# Minibinder replacements against a transglutaminase-like cysteine peptidase

The target is a transglutaminase-like cysteine peptidase from Hyphomicrobiales.

Target sequence: MQKLVALFAIALIAAGCSQSTTPGSSMTTVGYAFAPPAANTFCARQPGLCSTAGKTAVMALTDERMNDLKQVNASVNRRISQRNDAVTASGSDNWRLPTTVGDCEDIAILKKSELRKRGWPASTLLLTVAHYRGAGHTVLTVRTDKGDLILDNLTGSVRNWKSTPYRYFARQSQFETGRWSRIGV

Starting minibinder: QDDDGDLVEVELDVEGRTFIFVFNVNEEDPDKGLLFGRPNDIKEPDPELQQKSYAAAREYHRKFMERRRQ

Modelled complex:
Amino acid sequence: MQKLVALFAIALIAAGCSQSTTPGSSMTTVGYAFAPPAANTFCARQPGLCSTAGKTAVMALTDERMNDLKQVNASVNRRISQRNDAVTASGSDNWRLPTTVGDCEDIAILKKSELRKRGWPASTLLLTVAHYRGAGHTVLTVRTDKGDLILDNLTGSVRNWKSTPYRYFARQSQFETGRWSRIGV
Amino acid sequence: QDDDGDLVEVELDVEGRTFIFVFNVNEEDPDKGLLFGRPNDIKEPDPELQQKSYAAAREYHRKFMERRRQ
């Protein structure tokens, strides 16, 4: 039987063409979540900072843009005294821009403000709620072409969301100001 | 269980729809203790139902804290 079946050479190309993001580097949104009540008050007072409008799904993460994130995270963390050691079991119900003192929500809002001034699109800067060690925790999620990065008042490091110790609940919906999305595991 | 033993996830029925809420059960102020809320199976916003579900969640939290004191 001399059928050398030359069919073996074709099947190898299909596995290498996945254009999707690296699995797990970006958060998966899995439906609608309620905005925290304090977020609704904040959005009424500061509609510009609340905004997640725009056309940009992810920011290209150049070295210069990574330096934006590192500088804003470190600068705001140094400038604003934390009150998380004030033993709140949840986040503050007063989401605001801080001057010298704030909780994790206030610090995340200030980081969003500073990045907006550096030309980051509102649609890439998403307030995010999670829990950590029995308490509510708010961070800023920054959407980039290298994954979803976390600006966090508890560390100077800018980490991928999967490298954080938090259990994530919800974040602002991209493109839809005032709407929140549930974060999948 | 998790080391986060202060958090309770609660499933509530509001007008035939199922909602999930996460509370810190040691926080007596329901506005501070409510960390997260979502519909279980609804993909579109309903602001009136959302308000009713928050009211139900606050009432559940109040009753929970009352029982813990007893």

All structures are modelled, so every effect on binding is a prediction rather than a measurement.

## Round 1

What threonine in place of both Asp13 and Asn24, with phenylalanine in place of Arg38, does is boost predicted binding. The starting binder has no reliable placement, whereas this one settles with Phe38, on its third strand, against target Arg182. Binder Thr24 only grazes the target, and Thr13 makes no lasting contact. An aromatic ring suits arginine's flat face, though no replacement is tested alone. All three enter the baseline.

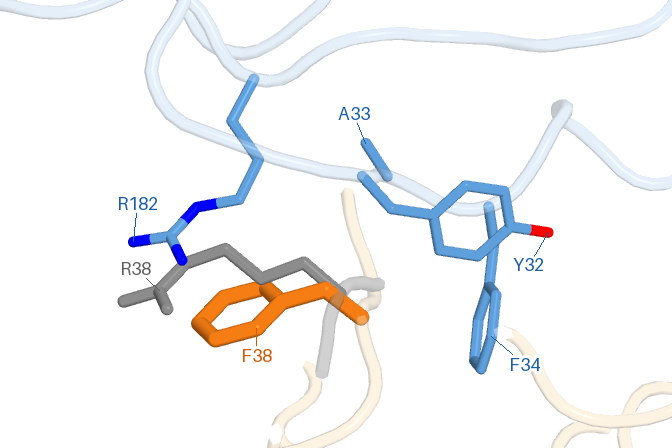
Phenylalanine (orange) in place of Arg38 (gray), with target Tyr32, Ala33, Phe34 and Arg182 (blue). In every panel, a dashed line is a polar contact in that particular model; the text counts only contacts that most of the models share.

## Round 2

With tyrosine in place of Gly37 and glutamine in place of Phe38, binding is predicted to fall. In the baseline, Gly37 pairs backbone to backbone with target Phe34, and binder Phe38 rests on target Arg182. The variant cannot be placed reliably, so its contacts offer no explanation. The baseline stays.

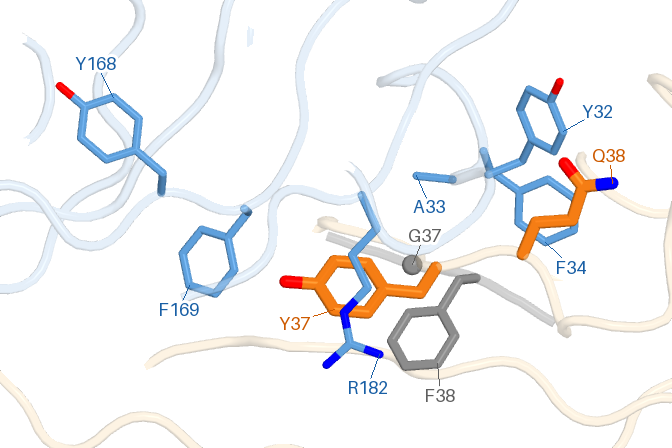
Tyrosine in place of Gly37 and glutamine in place of Phe38, with target Phe34, Phe169 and Arg182.

## Round 3

The binder with asparagine in place of Ile42 is a far stronger predicted hit than the baseline. Isoleucine has no steady partner in this loop, while asparagine hydrogen-bonds to target Arg182 and the binder shifts. Exchanging an idle hydrophobic group for an amide probably allows better seating. Asn42 is kept.

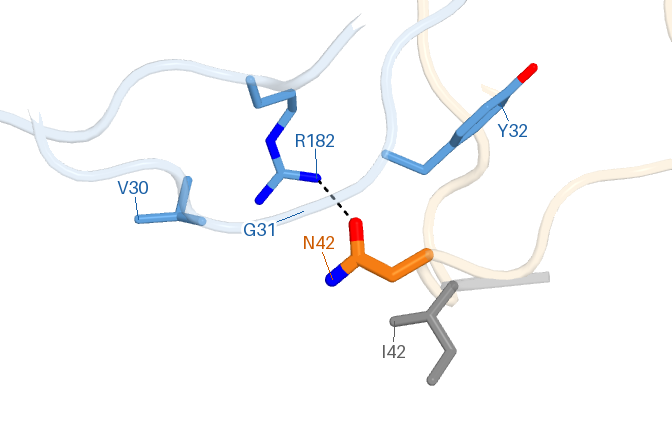
Asparagine in place of Ile42, with target Val30, Gly31, Tyr32 and Arg182.

## Round 4

Serine in place of Asp2, valine in place of Leu7 and glutamate in place of Asn42 together destabilize the modelled complex. The shorter Val7 keeps target His131 but loses Arg167 and Phe169. Binder Glu42 trades the hydrogen bond to target Arg182 for a salt bridge. Either the lost packing or the lost amide could be responsible, and nothing is kept.

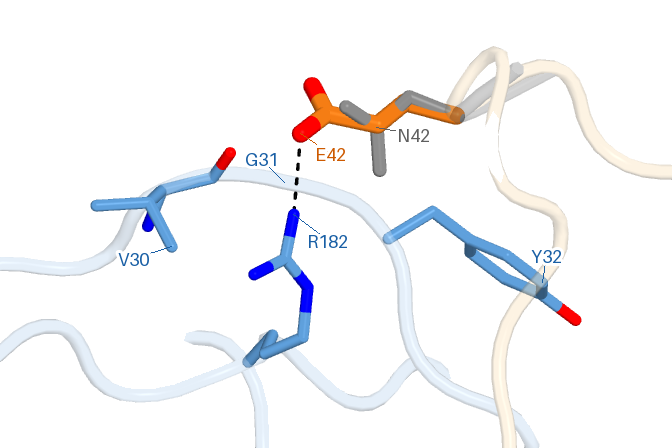
Glutamate in place of Asn42, with target Gly31 and Arg182.

## Round 5

The predicted binding call for serine in place of Asp2 alone is essentially no change. Neither loop residue holds onto the target, which suggests that the previous loss comes from binder position 7, 42 or both. The baseline stands.

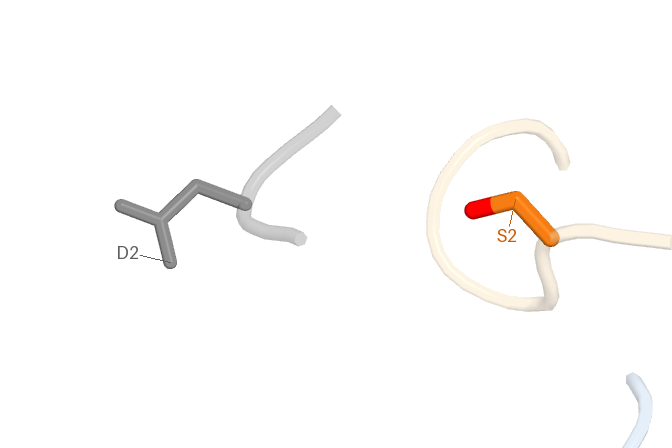
Serine in place of Asp2, with the old binder overlaid on the new placement and no target residue nearby.

## Round 6

The variant with serine in place of Asp2, isoleucine in place of Leu7 and valine in place of Ser53 is a stronger predicted binder than the baseline. On the binder's helix, Val53 packs against target Phe34, which serine only brushes, plausibly giving the ring better nonpolar cover. Binder Ile7 keeps target His131 and exchanges Arg167 and Phe169 for Gly134. Binder Tyr54 also gains a hydrogen bond to target Asn40. All three replacements carry forward.

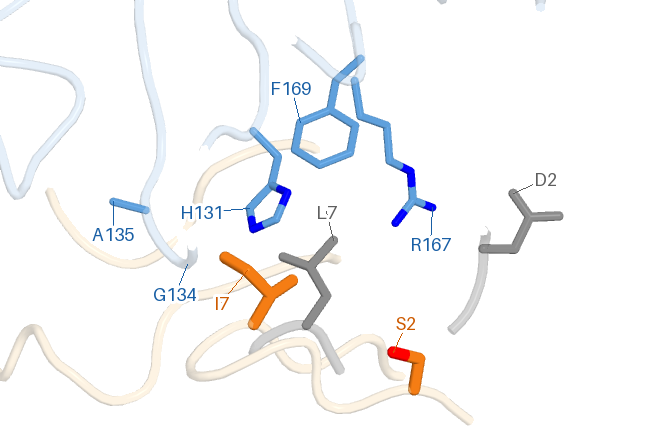
Isoleucine in place of Leu7 and serine in place of Asp2, with target His131, Gly134, Arg167 and Phe169.

## Round 7

What glutamate in place of Thr24, isoleucine in place of Pro45 and arginine in place of Tyr54 do is sharply reduce predicted binding. Binder position 45 loses target Tyr32, and position 54 loses target Phe34 and Asn40. New packing from Glu24 onto target Gly134 and Ala135 apparently cannot compensate. The set is dropped.

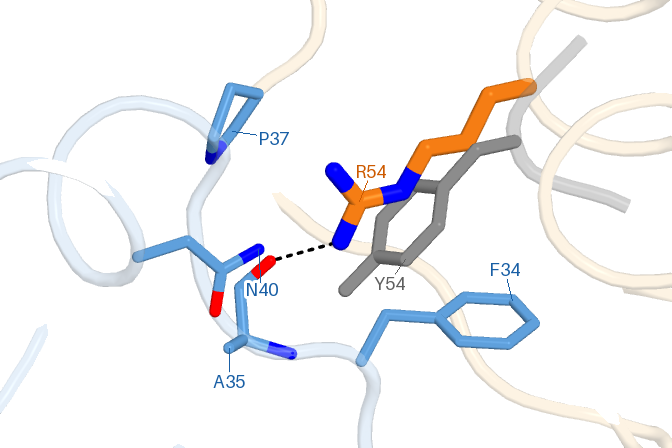
Arginine in place of Tyr54, with target Phe34, Ala35, Pro37 and Asn40.

## Round 8

With tyrosine in place of Phe21, glycine in place of Phe36 and lysine in place of Tyr54, predicted binding is roughly maintained. Tyr21 and Lys54 still lean on target Phe34, though Tyr54's hydrogen bonds disappear. Gly36 gives up packing against target Phe169, Ala170 and Arg182, but binder Phe38 now reaches Phe169, perhaps offsetting that loss. The baseline is unchanged.

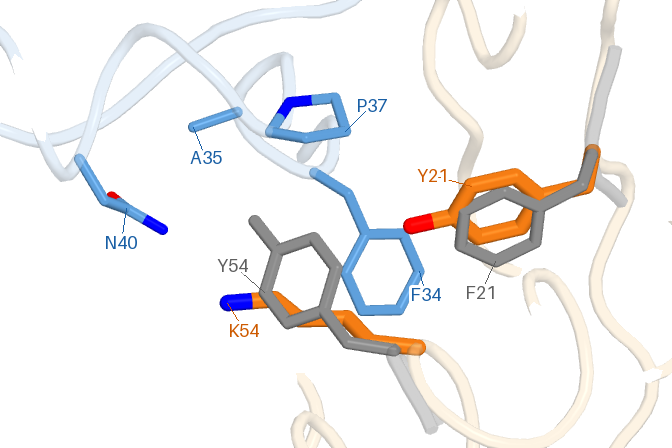
Lysine in place of Tyr54 and tyrosine in place of Phe21, with target Phe34, Ala35 and Asn40.

## Round 9

The binder with leucine in place of both Pro39 and Glu44, plus valine in place of Tyr54, is a far weaker predicted hit. It docks differently, with Val54 meeting target Trp95 instead of Phe34, Ala35 and Asn40. Leu44 loses the salt bridge to target Arg179. These losses seem to outweigh Leu39's new backbone bond to target Tyr32, and the baseline holds.

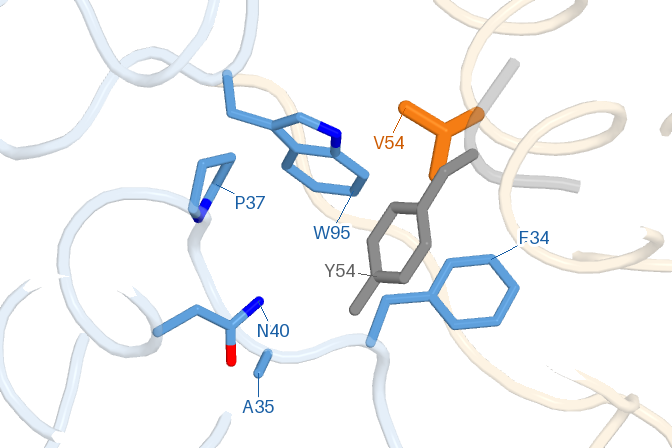
Valine in place of Tyr54, with target Phe34, Asn40 and Trp95.

## Round 10

Threonine in place of Asp4 and methionine in place of Pro45 greatly destabilize the modelled complex. Binder position 4 only skims the target either way. Met45 keeps target Phe34 but loses Tyr32, as isoleucine does in round 7, and the binder shifts. Proline's rigid ring may hold the loop against both aromatics. Neither replacement is kept.

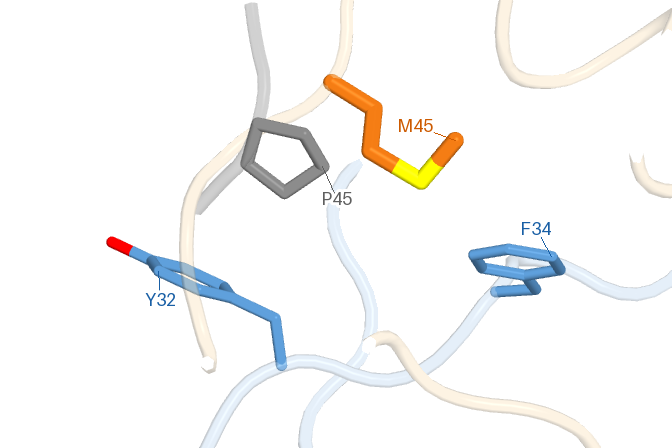
Methionine in place of Pro45, with target Tyr32 and Phe34.

## Round 11

The predicted binding call for serine in place of Leu35, valine in place of Phe36 and histidine in place of Glu44 is a large loss. As the binder shifts, position 35 moves from target Gly136 to Phe169, and position 36 leaves target Phe169, Ala170 and Arg182 for Phe34. His44 lacks the salt bridge to target Arg179. Since round 8 tolerates removing Phe36, that ring's loss seems an insufficient explanation. The baseline stays.

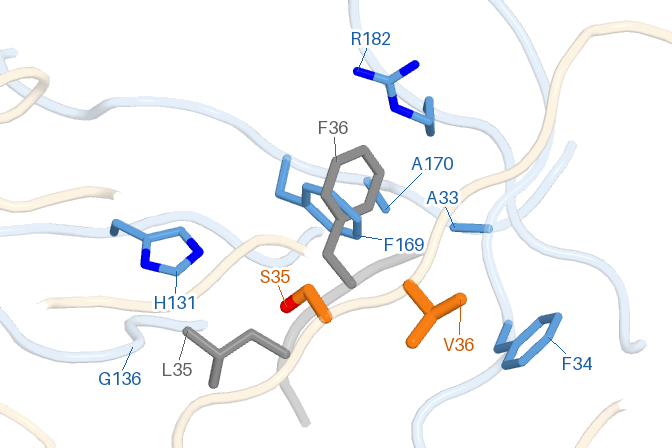
Valine in place of Phe36 and serine in place of Leu35, with target Phe34, Gly136, Phe169 and Arg182.

## Round 12

The variant with leucine in place of Gly37 is a stronger predicted binder than the baseline. The backbone hydrogen bond to target Phe34 survives, and the new side chain packs against that same residue. Hydrophobic contact probably reinforces the backbone pairing. Binder Pro39 also gains contact with target Phe34, while binder Phe21 loses it. Leu37 joins the baseline.

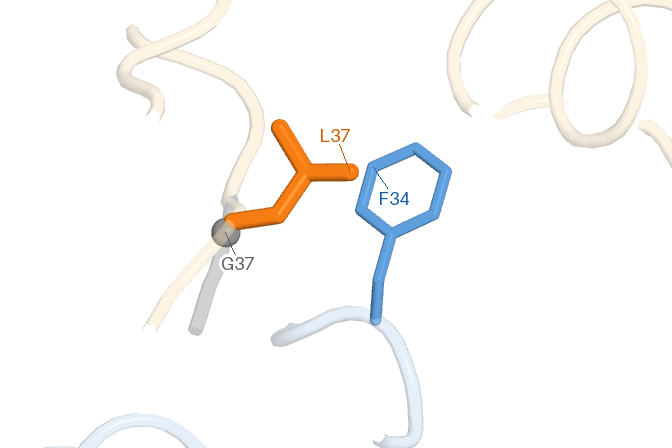
Leucine in place of Gly37, with target Phe34.

## Round 13

What threonine in place of Ser2, leucine in place of Glu44 and tryptophan in place of Val53 do is greatly reduce predicted binding. Thr2 stays unengaged, and Leu44 loses target Arg179. Trp53 still meets target Phe34, but its bulk may drive the accompanying shift, which separates binder Ile7 from target His131. None carries forward.

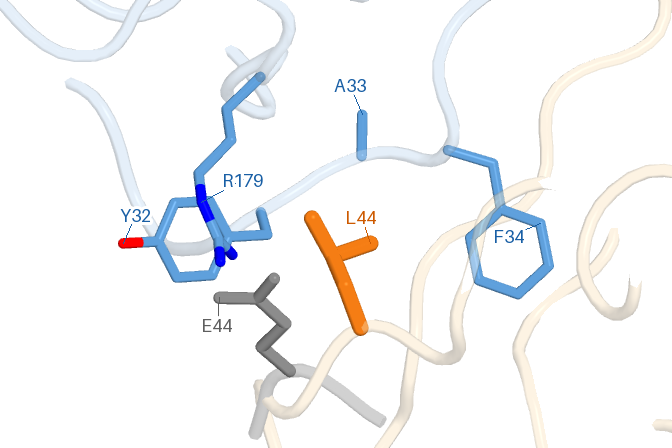
Leucine in place of Glu44, with target Tyr32, Phe34 and Arg179.

## Round 14

With valine in place of Glu44, arginine in place of Val53 and aspartate in place of Tyr54, binding is expected to fall steeply. Arg53 retains target Phe34, and Val44 touches target Arg179 without pairing charges. Asp54 loses tyrosine's contacts with target Phe34, Ala35 and Asn40 and merely grazes Pro37. A short acid probably covers this largely nonpolar patch poorly. The baseline stands.

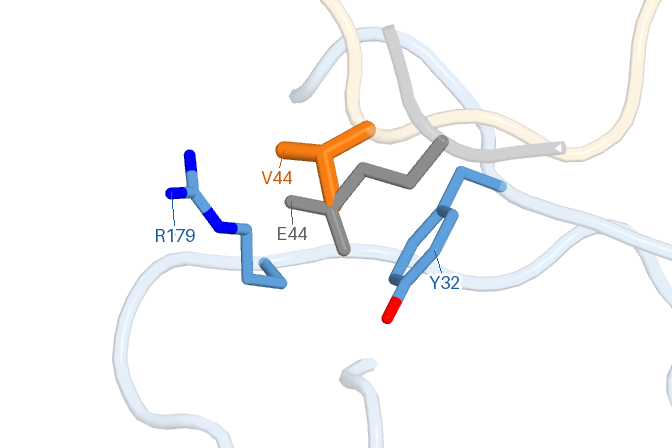
Valine in place of Glu44, with target Tyr32 and Arg179.

## Round 15

The binder with asparagine in place of Pro39, lysine in place of Asn42 and histidine in place of Glu44 is a far weaker predicted hit. Asn39 exchanges packing against target Tyr32 and Phe34 for a backbone bond to Tyr32. Lys42 loses target Val30, Gly31 and Arg182, possibly through repulsion by that arginine, and His44 forfeits the salt bridge to target Arg179. The set is dropped.

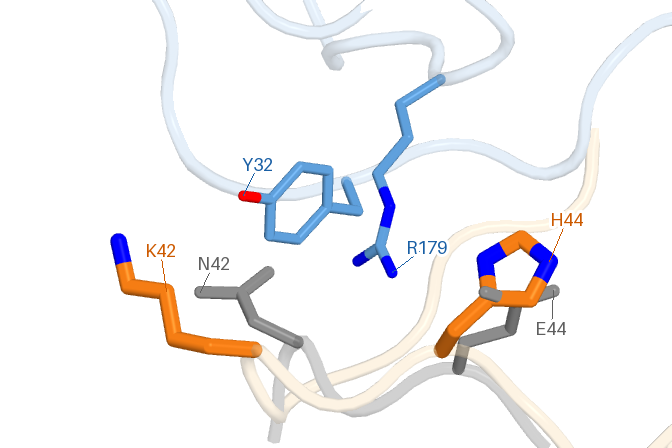
Lysine in place of Asn42 and histidine in place of Glu44, with target Tyr32 and Arg179 and the old binder overlaid on the new placement.

## Round 16

Alanine in place of Lys32 and glycine in place of Phe36 stabilize the modelled complex. Binder Ala32 touches target Asp93, whereas lysine has no steady partner. Gly36 relinquishes target Phe169, Ala170 and Arg182, perhaps making room for binder Phe38, which gains target Ala33 and Phe169. Binder Asn42 loses its bond to target Arg182, so that bond appears dispensable here. The replacements are kept together, their separate effects unknown.

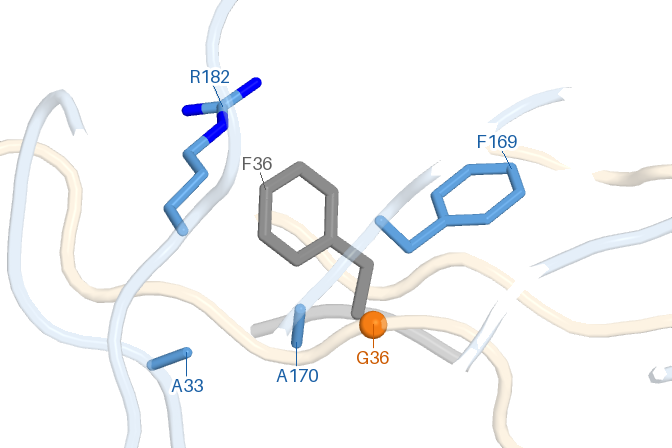
Glycine in place of Phe36, with target Ala33, Phe169, Ala170 and Arg182.

## Round 17

The predicted binding call for tyrosine in place of Ile20, asparagine in place of Thr24 and lysine in place of Glu44 is little change. Lys44 keeps target Tyr32 but puts a like charge beside Arg179. Firmer contacts may compensate: Tyr20 now packs against target Arg182, and Asn24 hydrogen-bonds to the backbone of target Gly134. The baseline stays.

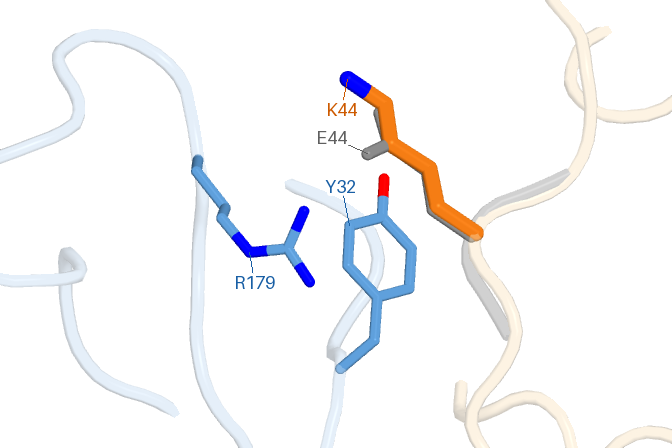
Lysine in place of Glu44, with target Tyr32 and Arg179.

## What the predictions favor

The best design comes from round 16, with a confidently modelled interface and far better predicted binding than the start.

Final sequence: QSDDGDIVEVELTVEGRTFIFVFTVNEEDPDAGLLGLFPNDNKEPDPELQQKVYAAAREYHRKFMERRRQ

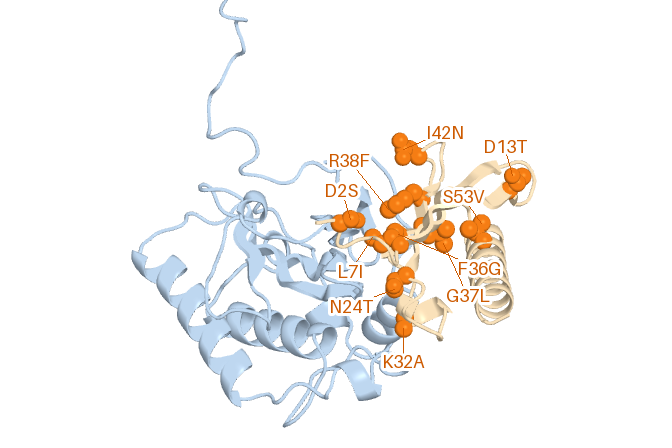
The final complex, with the target pale blue, the binder pale orange and side chains that differ from the start as orange spheres.

The predictions favor nonpolar cover around target Phe34, supplied by binder Leu37, with its backbone pairing, and by Phe19, Val53 and Tyr54. Rigid binder prolines at 39 and 45 contact both target Tyr32 and Phe34. An aromatic at binder position 38 spans target Ala33, Phe169 and Arg182, while position 36 can do without a side chain. Aliphatic binder residues at 7 and 35 cover target His131.

Among polar groups, the predictions favor asparagine at binder position 42, beside target Val30 and Gly31, and glutamate at binder position 44, opposite target Arg179.

They disfavor replacing either proline, or giving the binder a charge at 42, leucine, valine or histidine at 44, tryptophan or arginine at 53, or arginine, valine or aspartate at 54. These cautions all come from combined replacements, and lysine is tolerated at either 44 or 54 when other contacts are gained.